Q: The target is a YkgJ family cysteine cluster protein from a Chloroflexota bacterium, and the binder is a 91-residue minibinder.

Target: MKKKIAADSDTIQEETTTDGSVPCFLCGVCCSKYHVQVSFIEARRIADNLGVAWEEWLDKYVEPTWPGTQSFLLRRLDGVCIFLDKMTDRSLCSIHSFKPSSCLDWTASLFRRECQDGLTKCWNLTVDSSGRPVGTEQKLHEFHVFLETIH

Starting binder: NSLITEEEFEEAIEKFEEAARKEKSKEDFLEMASDDLSEYLDSQLLLLFLDQIEKFYIIIKSADDEEEKEEELREMRNFMRRFFKFVNKNQ

Folding the sequences together gives this model.
Amino acid sequence: MKKKIAADSDTIQEETTTDGSVPCFLCGVCCSKYHVQVSFIEARRIADNLGVAWEEWLDKYVEPTWPGTQSFLLRRLDGVCIFLDKMTDRSLCSIHSFKPSSCLDWTASLFRRECQDGLTKCWNLTVDSSGRPVGTEQKLHEFHVFLETIH
Amino acid sequence: NSLITEEEFEEAIEKFEEAARKEKSKEDFLEMASDDLSEYLDSQLLLLFLDQIEKFYIIIKSADDEEEKEEELREMRNFMRRFFKFVNKNQ
């Protein structure tokens, strides 16, 4: 699904009247809450792209307490996905270009708790019942400028 | 979500085993499991659980003889116990 870029419209509020659509704003909250399940085929692909031996994959990158027999869960460090790189102004996935399907199919929305939490933590904005960000005019402006910057 | 006690978890295991032995549909089985565990599991963990339990249920219902069925029921029980420990450790 192609995200609408803010350059095609005035703001994210004007793009989404009531549906909460927002481009991902790189807050990293979903990577701190989501247990990422990967198939054996996906695991091999990720390990190959990382250039790590299968033994290192099993030792360092998977959750050892996961009881599933046909999948892995990605390991979490300090409560977040091991592949999350936290930077000063954004959080990035170090395997973004070869991420598993469950992460590929994730779509940001201001109706999702994870995105609401991210908006609050990173921008001190809340979300109204119509899916629109609410806060000071300064913070709203800063947020929209940021969205234009990362796209 | 609340931690599930060992007693509550063992009750759930017994209920799910009984349901898997009966002529319940897959959809009814998964709905029952979802309803029973929704207060203990957030939605993501619940989906992970249901995905795994569905696989056990399919094998149990397609088993050719009672020995295969009982083995898969035992594997399902073992999975559920380990899943309980996983959830309580990671919440």
């Amino acid at each position: 699904m192609k995200k609408k870029i803010a350059a095609d419209s005035d703001t994210i509020q004007e793009e989404t009247t009531t549906d909460g659509s927002v481009p991902c704003f790189l807050c990293g909250v979903c990577c701190s809450k989501y247990h990422v399940q990967v198939s054996f085929i996906e695991a091999r692909r990720i390990a190959d792209n990382l250039g790590v031996a299968w033994e290192e994959w099993l030792d360092k990158y998977v959750e050892p307490t996961w009881p599933g027999t046909q999948s892995f869960l990605l390991r979490r460090l300090d409560g977040v996905c091991i592949f999350l790189d936290k930077m000063t102004d954004r959080s990035l996935c170090s395997i973004h270009s070869f991420k598993p399907s469950s992460c590929l199919d994730w779509t940001a929305s201001l109706f999702r708790r994870e995105c609401q939490d991210g908006l609050t933590k990173c921008w001190n904005l809340t979300v109204d019942s119509s899916g629109r960000p609410v806060g000071t005019e300064q913070k709203l402006h800063e947020f929209h400028v940021f969205l234009e910057t990362i796209h | 979500n609340s931690l599930i006690t060992e007693e509550e978890f063992e009750e759930a295991i017994e209920k799910f085993e009984e349901a898997a032995r009966k002529e319940k549909s897959k959809e009814d089985f998964l709905e029952m499991a979802s309803d029973d565990l929704s207060e203990y599991l957030d939605s993501q963990l619940l989906l992970l659980f249901l995905d795994q339990i569905e696989k056990f249920y399919i094998i149990i219902k397609s088993a050719d003889d009672e020995e295969e069925k009982e083995e898969e029921l035992r594997e399902m029980r073992n999975f559920m116990r380990r899943f309980f420990k996983f959830v309580n450790k990671n919440q």

How does the starting design sit?

A: Helices 3 and 4 lie against target loops. In helix 3, Q44 and L45 meet target H35, L48 and Q52 touch target W66, and K55 hydrogen-bonds to target Q70. In helix 4, F79, R82, F83 and F86 gather around target P67. All structures and outcomes here are model predictions, untested by experiment.

Q: What does F29→L/F86→W do in the first round?

A: It outperforms the start in silico and becomes the baseline. Position 29, in helix 2, makes no lasting target contact. W86 keeps the phenylalanine's contacts with target T65, W66, P67 and L73, trades E63 for H35, and hydrogen-bonds to T65. The larger ring with its NH donor is the likelier cause, though the substitutions are not separated.

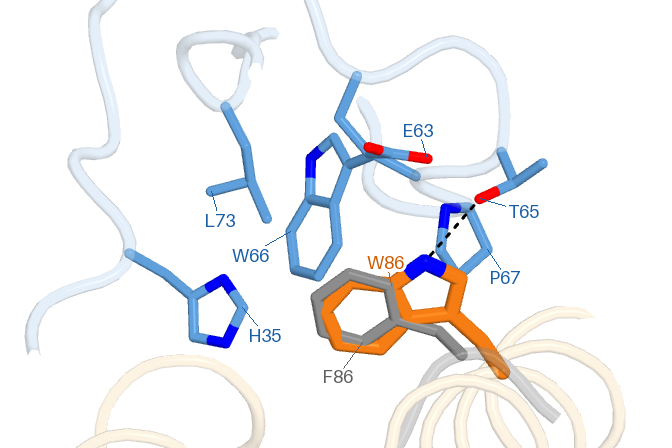
F86→W beside target H35, T65, W66 and P67, with the old side chain gray, the new one orange and target residues blue. Dashes in these pictures mark polar contacts in a single prediction; the description keeps to bonds found in a majority of the models.

Q: And W86→Y?

A: Predicted affinity is much lower, so W86 stays. Tyrosine hydrogen-bonds to target H35 but loses the T65 bond and the contacts with W66 and P67. Its single ring apparently cannot span the same surface.

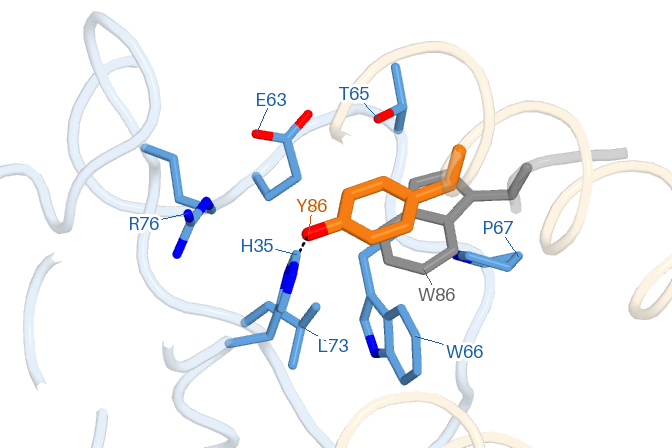
W86→Y among target H35, E63, T65, W66 and P67.

Q: How does L45→T/R82→Q fare?

A: It underperforms in silico and is dropped. Threonine gives up the leucine's faint contact with target H35, while glutamine touches target P67 as arginine does. These small differences do not clearly explain the loss.

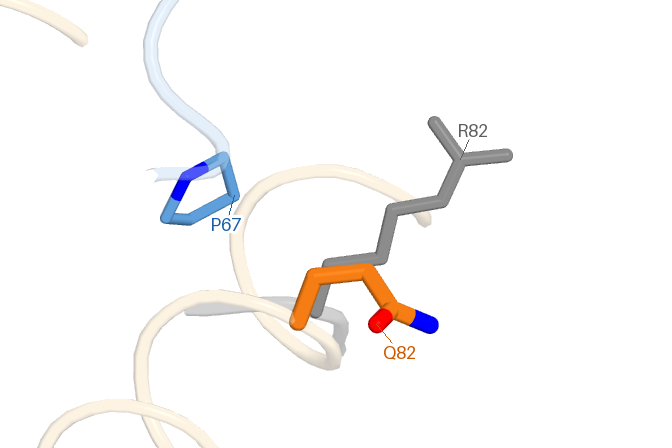
R82→Q next to target P67.

Q: What about K55→P/W86→R?

A: The pair is predicted to be severely damaging and is discarded. No reliable bound arrangement emerges. In the baseline, K55 hydrogen-bonds to the backbone of target T69. Proline cannot do that and may distort helix 3, while arginine puts a charge where tryptophan meets largely nonpolar groups. Either could be responsible.

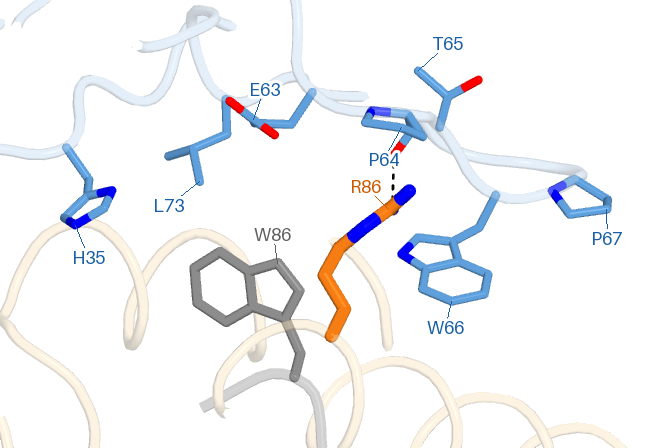
W86→R with target H35, T65, W66, P67 and L73.

Q: What happens with F83→Y?

A: It is predicted to be tolerated, without a gain, so F83 remains. Both rings rest against target W66 and P67. Binder D51 and Q52 gain hydrogen bonds to target Q37, and R82 loses contact with target P67, with no clear net effect.

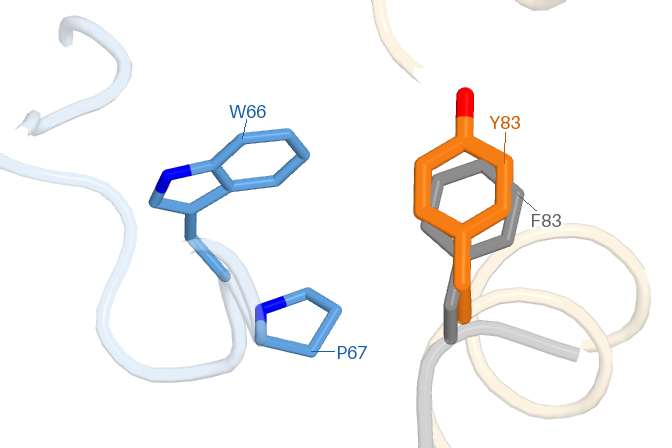
F83→Y against target W66 and P67.

Q: And K55→Q/R82→S?

A: Predicted affinity is about the same, and the baseline holds. Q55 touches target Q70 instead of bonding to T69, and binder Q52 also loses a bond to that threonine. Serine still reaches target P67. Neither positive charge seems essential.

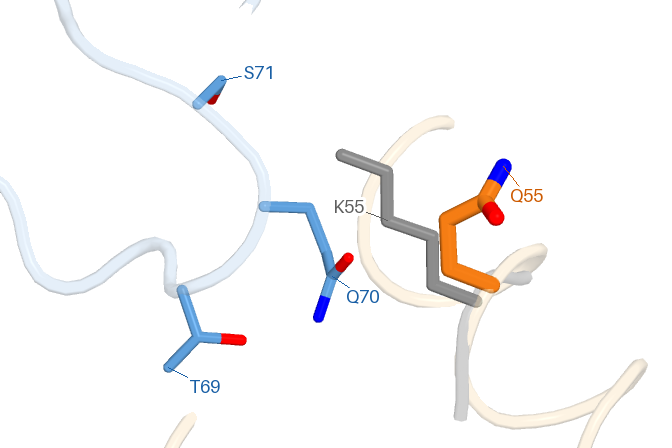
K55→Q near target T69, Q70 and S71.

Q: What does Q44→H/Q52→E bring?

A: Predicted affinity is higher, and both substitutions enter the baseline. H44 preserves the glutamine's contacts with target Y34 and H35, including the bond to the H35 backbone. E52 stays against target W66 and G68 but exchanges bonds to T69 for bonds to S71 and the Q70 backbone. Binder W86 adds a bond to the target T65 backbone. A carboxylate suits the loop's hydroxyl and backbone donors, which may explain the gain, although H44 could contribute.

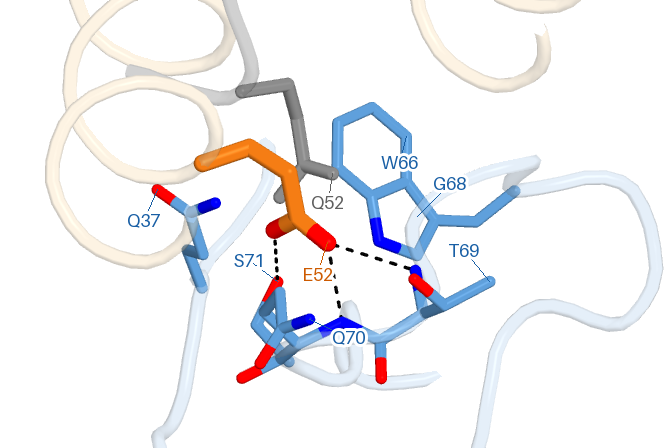
Q52→E beside target W66, G68, T69, Q70 and S71.

Q: How about K55→A?

A: It is computed to be neutral and is not adopted. Alanine touches target Q70, as lysine does in this baseline, suggesting that the long, charged side chain adds little.

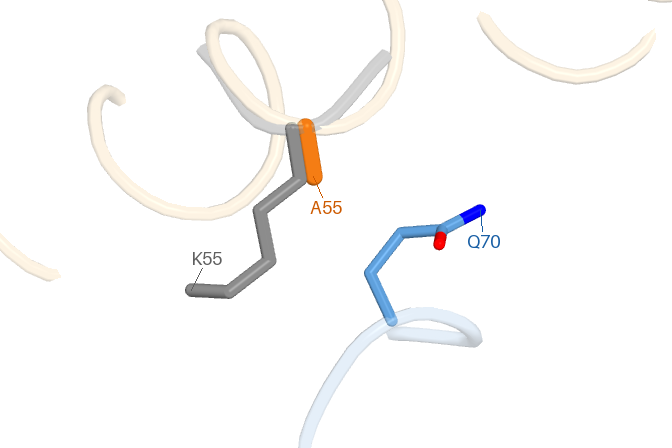
K55→A next to target Q70.

Q: What comes of L48→Q/F83→Q?

A: It underperforms badly in silico and is set aside. The binder has no dependable placement. In the baseline, L48 touches target H35, Q37 and W66, and F83 also leans on W66. Polar amides probably cover that tryptophan poorly, though the blame cannot be divided between them.

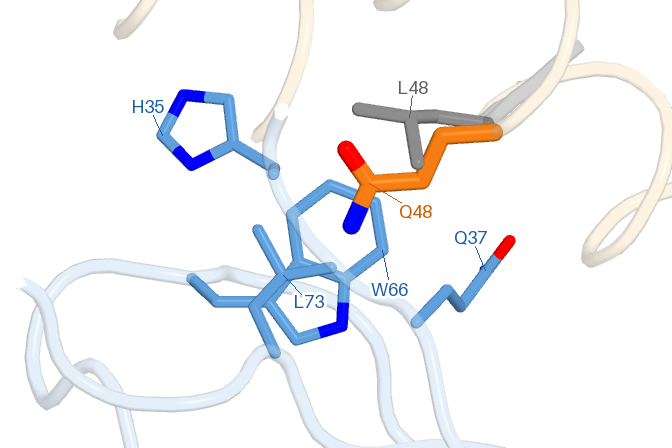
L48→Q laid onto the earlier design's pose, with target H35, Q37, W66 and L73.

Q: And E52→M/E72→P?

A: This is computed to be unfavorable, leaving the baseline unchanged. Methionine retains only target W66, losing the bonds to Q70 and S71. Proline removes a marginal contact with target Q70 and may strain helix 4. Binder H44 also shifts from target H35 toward K33 and E114, so several causes are plausible.

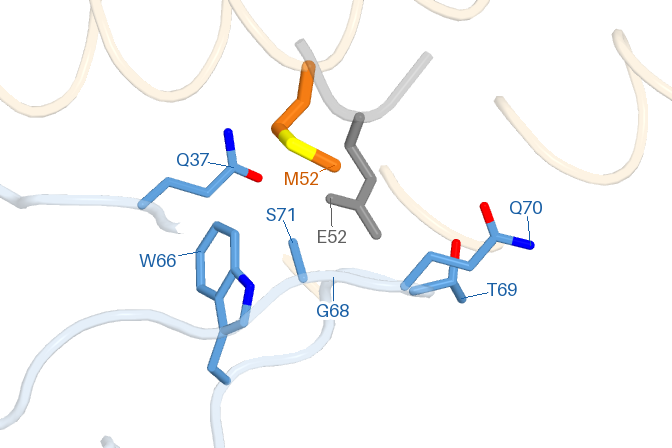
E52→M with target W66, G68, Q70 and S71.

Q: What is the result of D51→Y/E52→Y?

A: Predicted affinity is far lower, and neither is kept. The predictions give no trustworthy docked structure. D51 normally lies against target Q37, and E52 bonds to target Q70 and S71. Adjacent bulky rings may crowd this polar patch while removing the glutamate's bonds.

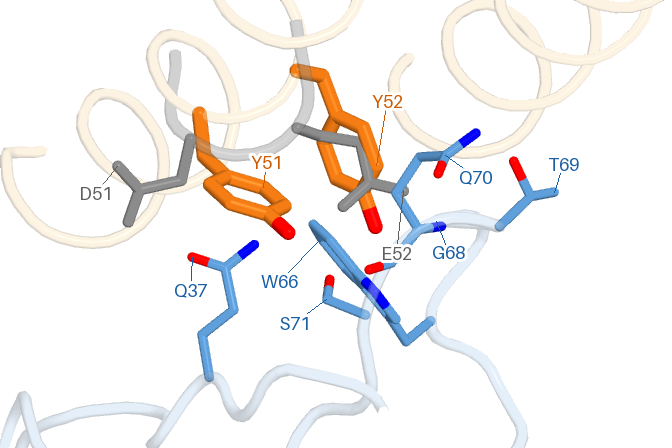
D51→Y/E52→Y laid onto the earlier design's pose, near target Q37, W66, Q70 and S71.

Q: How does E52→D/K55→R compare?

A: It underperforms the baseline in silico and is not carried forward. Aspartate bonds to target T69 rather than Q70 and S71, and no longer touches W66. R55 adds a bond to target Q70, but binder L48 loses target H35. Since aspartate keeps the charge, reach may be what matters at 52.

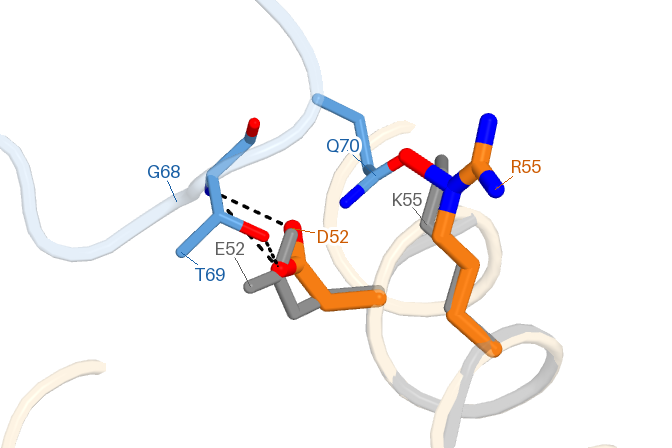
E52→D/K55→R with target G68, T69 and Q70, the old binder laid onto the new pose.

Q: What about K55→R/F56→Y?

A: The pair is predicted to be tolerated but no better, so the baseline stands. Both positions still touch target Q70, and the tyrosine adds hydrogen bonds to target T69. Extra bonds need not raise predicted affinity, perhaps because water competes for them. Tolerance of R55 here also points toward aspartate as the previous round's problem.

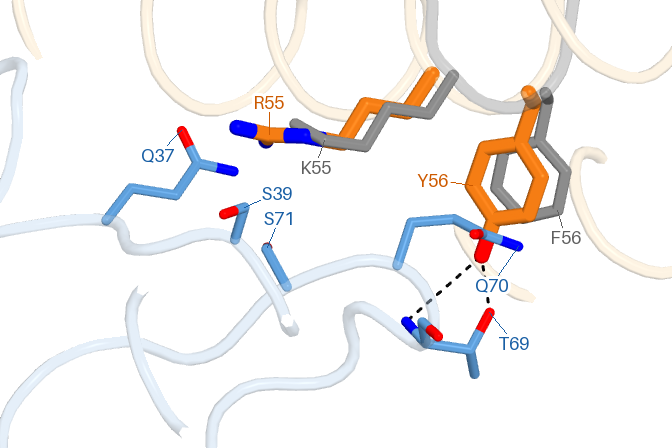
K55→R/F56→Y near target T69, Q70 and S71.

Q: And L47→Y/W86→Y?

A: It is predicted to be damaging and is dropped. Position 47 only grazes target Q37 with either residue. Y86 bonds to target H35 and this time keeps W66, but again loses P67 and hydrogen bonding to T65. Binder E52 also loses its bond to target S71. The result fits the earlier preference for tryptophan.

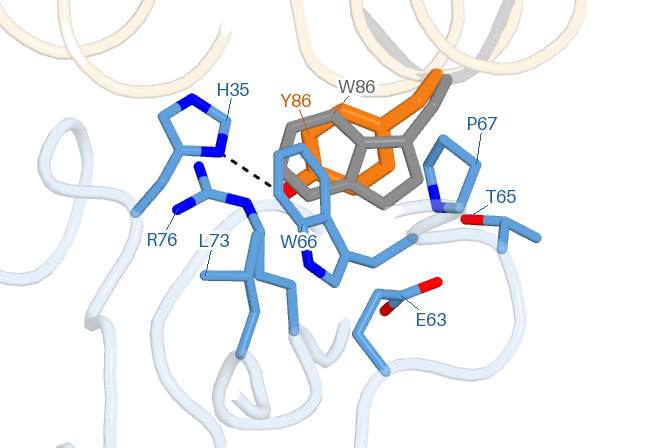
W86→Y with target H35, T65, W66 and P67, the old binder laid onto the new pose.

Q: What does D51→N do?

A: It is predicted to be advantageous and joins the baseline. Asparagine keeps the contact with target Q37 and adds a hydrogen bond to it. The neutral amide can donate as well as accept, which plausibly makes it a better partner for glutamine.

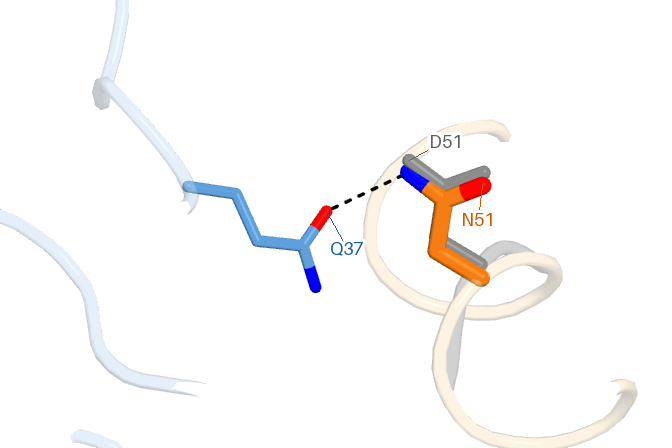
D51→N next to target Q37.

Q: How does L48→F/K55→E fare?

A: It is computed to be strongly unfavorable and is not kept. No convincing complex is predicted. In the baseline, L48 nestles among target H35, Q37, W66 and L73, where phenylalanine may be too bulky. E55 removes the lysine's bond to the target Q70 backbone and puts a negative charge near binder E52. The earlier tolerance of alanine at 55 casts suspicion on F48 but does not clear glutamate.

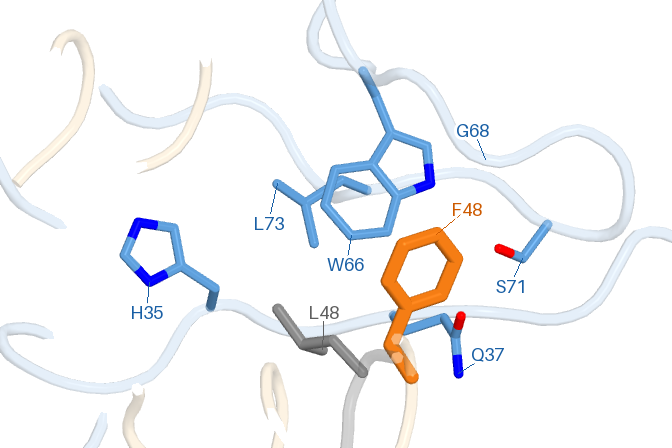
L48→F among target H35, Q37, W66 and L73.

Q: Which design comes out best overall?

A: The one carrying F29→L/Q44→H/D51→N/Q52→E/F86→W. It far outperforms the start in silico, and its interface is confidently predicted.

Final binder: NSLITEEEFEEAIEKFEEAARKEKSKEDLLEMASDDLSEYLDSHLLLLFLNEIEKFYIIIKSADDEEEKEEELREMRNFMRRFFKWVNKNQ

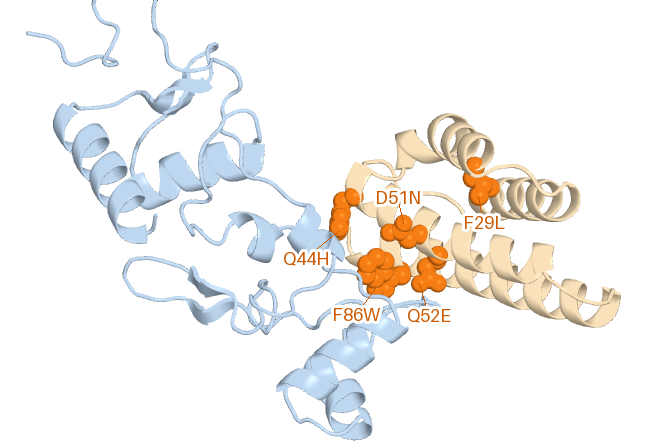
The whole final complex, with the target pale blue, the binder pale orange and side chains that differ from the start as orange spheres.

Q: What does this target want from a binder?

A: The predictions favor nonpolar cover for target W66 and P67, edged by well-matched polar groups. Binder position 86 does best with tryptophan, which spans target H35 to P67 and bonds to T65. Leucine at 48, phenylalanine at 79, and phenylalanine or tyrosine at 83 complete that cover.

On the polar side, they favor asparagine at 51 for target Q37 and glutamate at 52 for target Q70 and S71. Histidine at 44 fits against target Y34 and H35, though its own benefit is not isolated. Positions 55 and 82 accept some smaller, neutral residues, and 56 accepts tyrosine.

The clearest thing to avoid is tyrosine at 86. From paired substitutions, the predictions also argue against arginine at 86, glutamine at 48 and 83, phenylalanine at 48, tyrosines at 51 and 52, aspartate or methionine at 52, glutamate at 55, and proline within the contacting helices.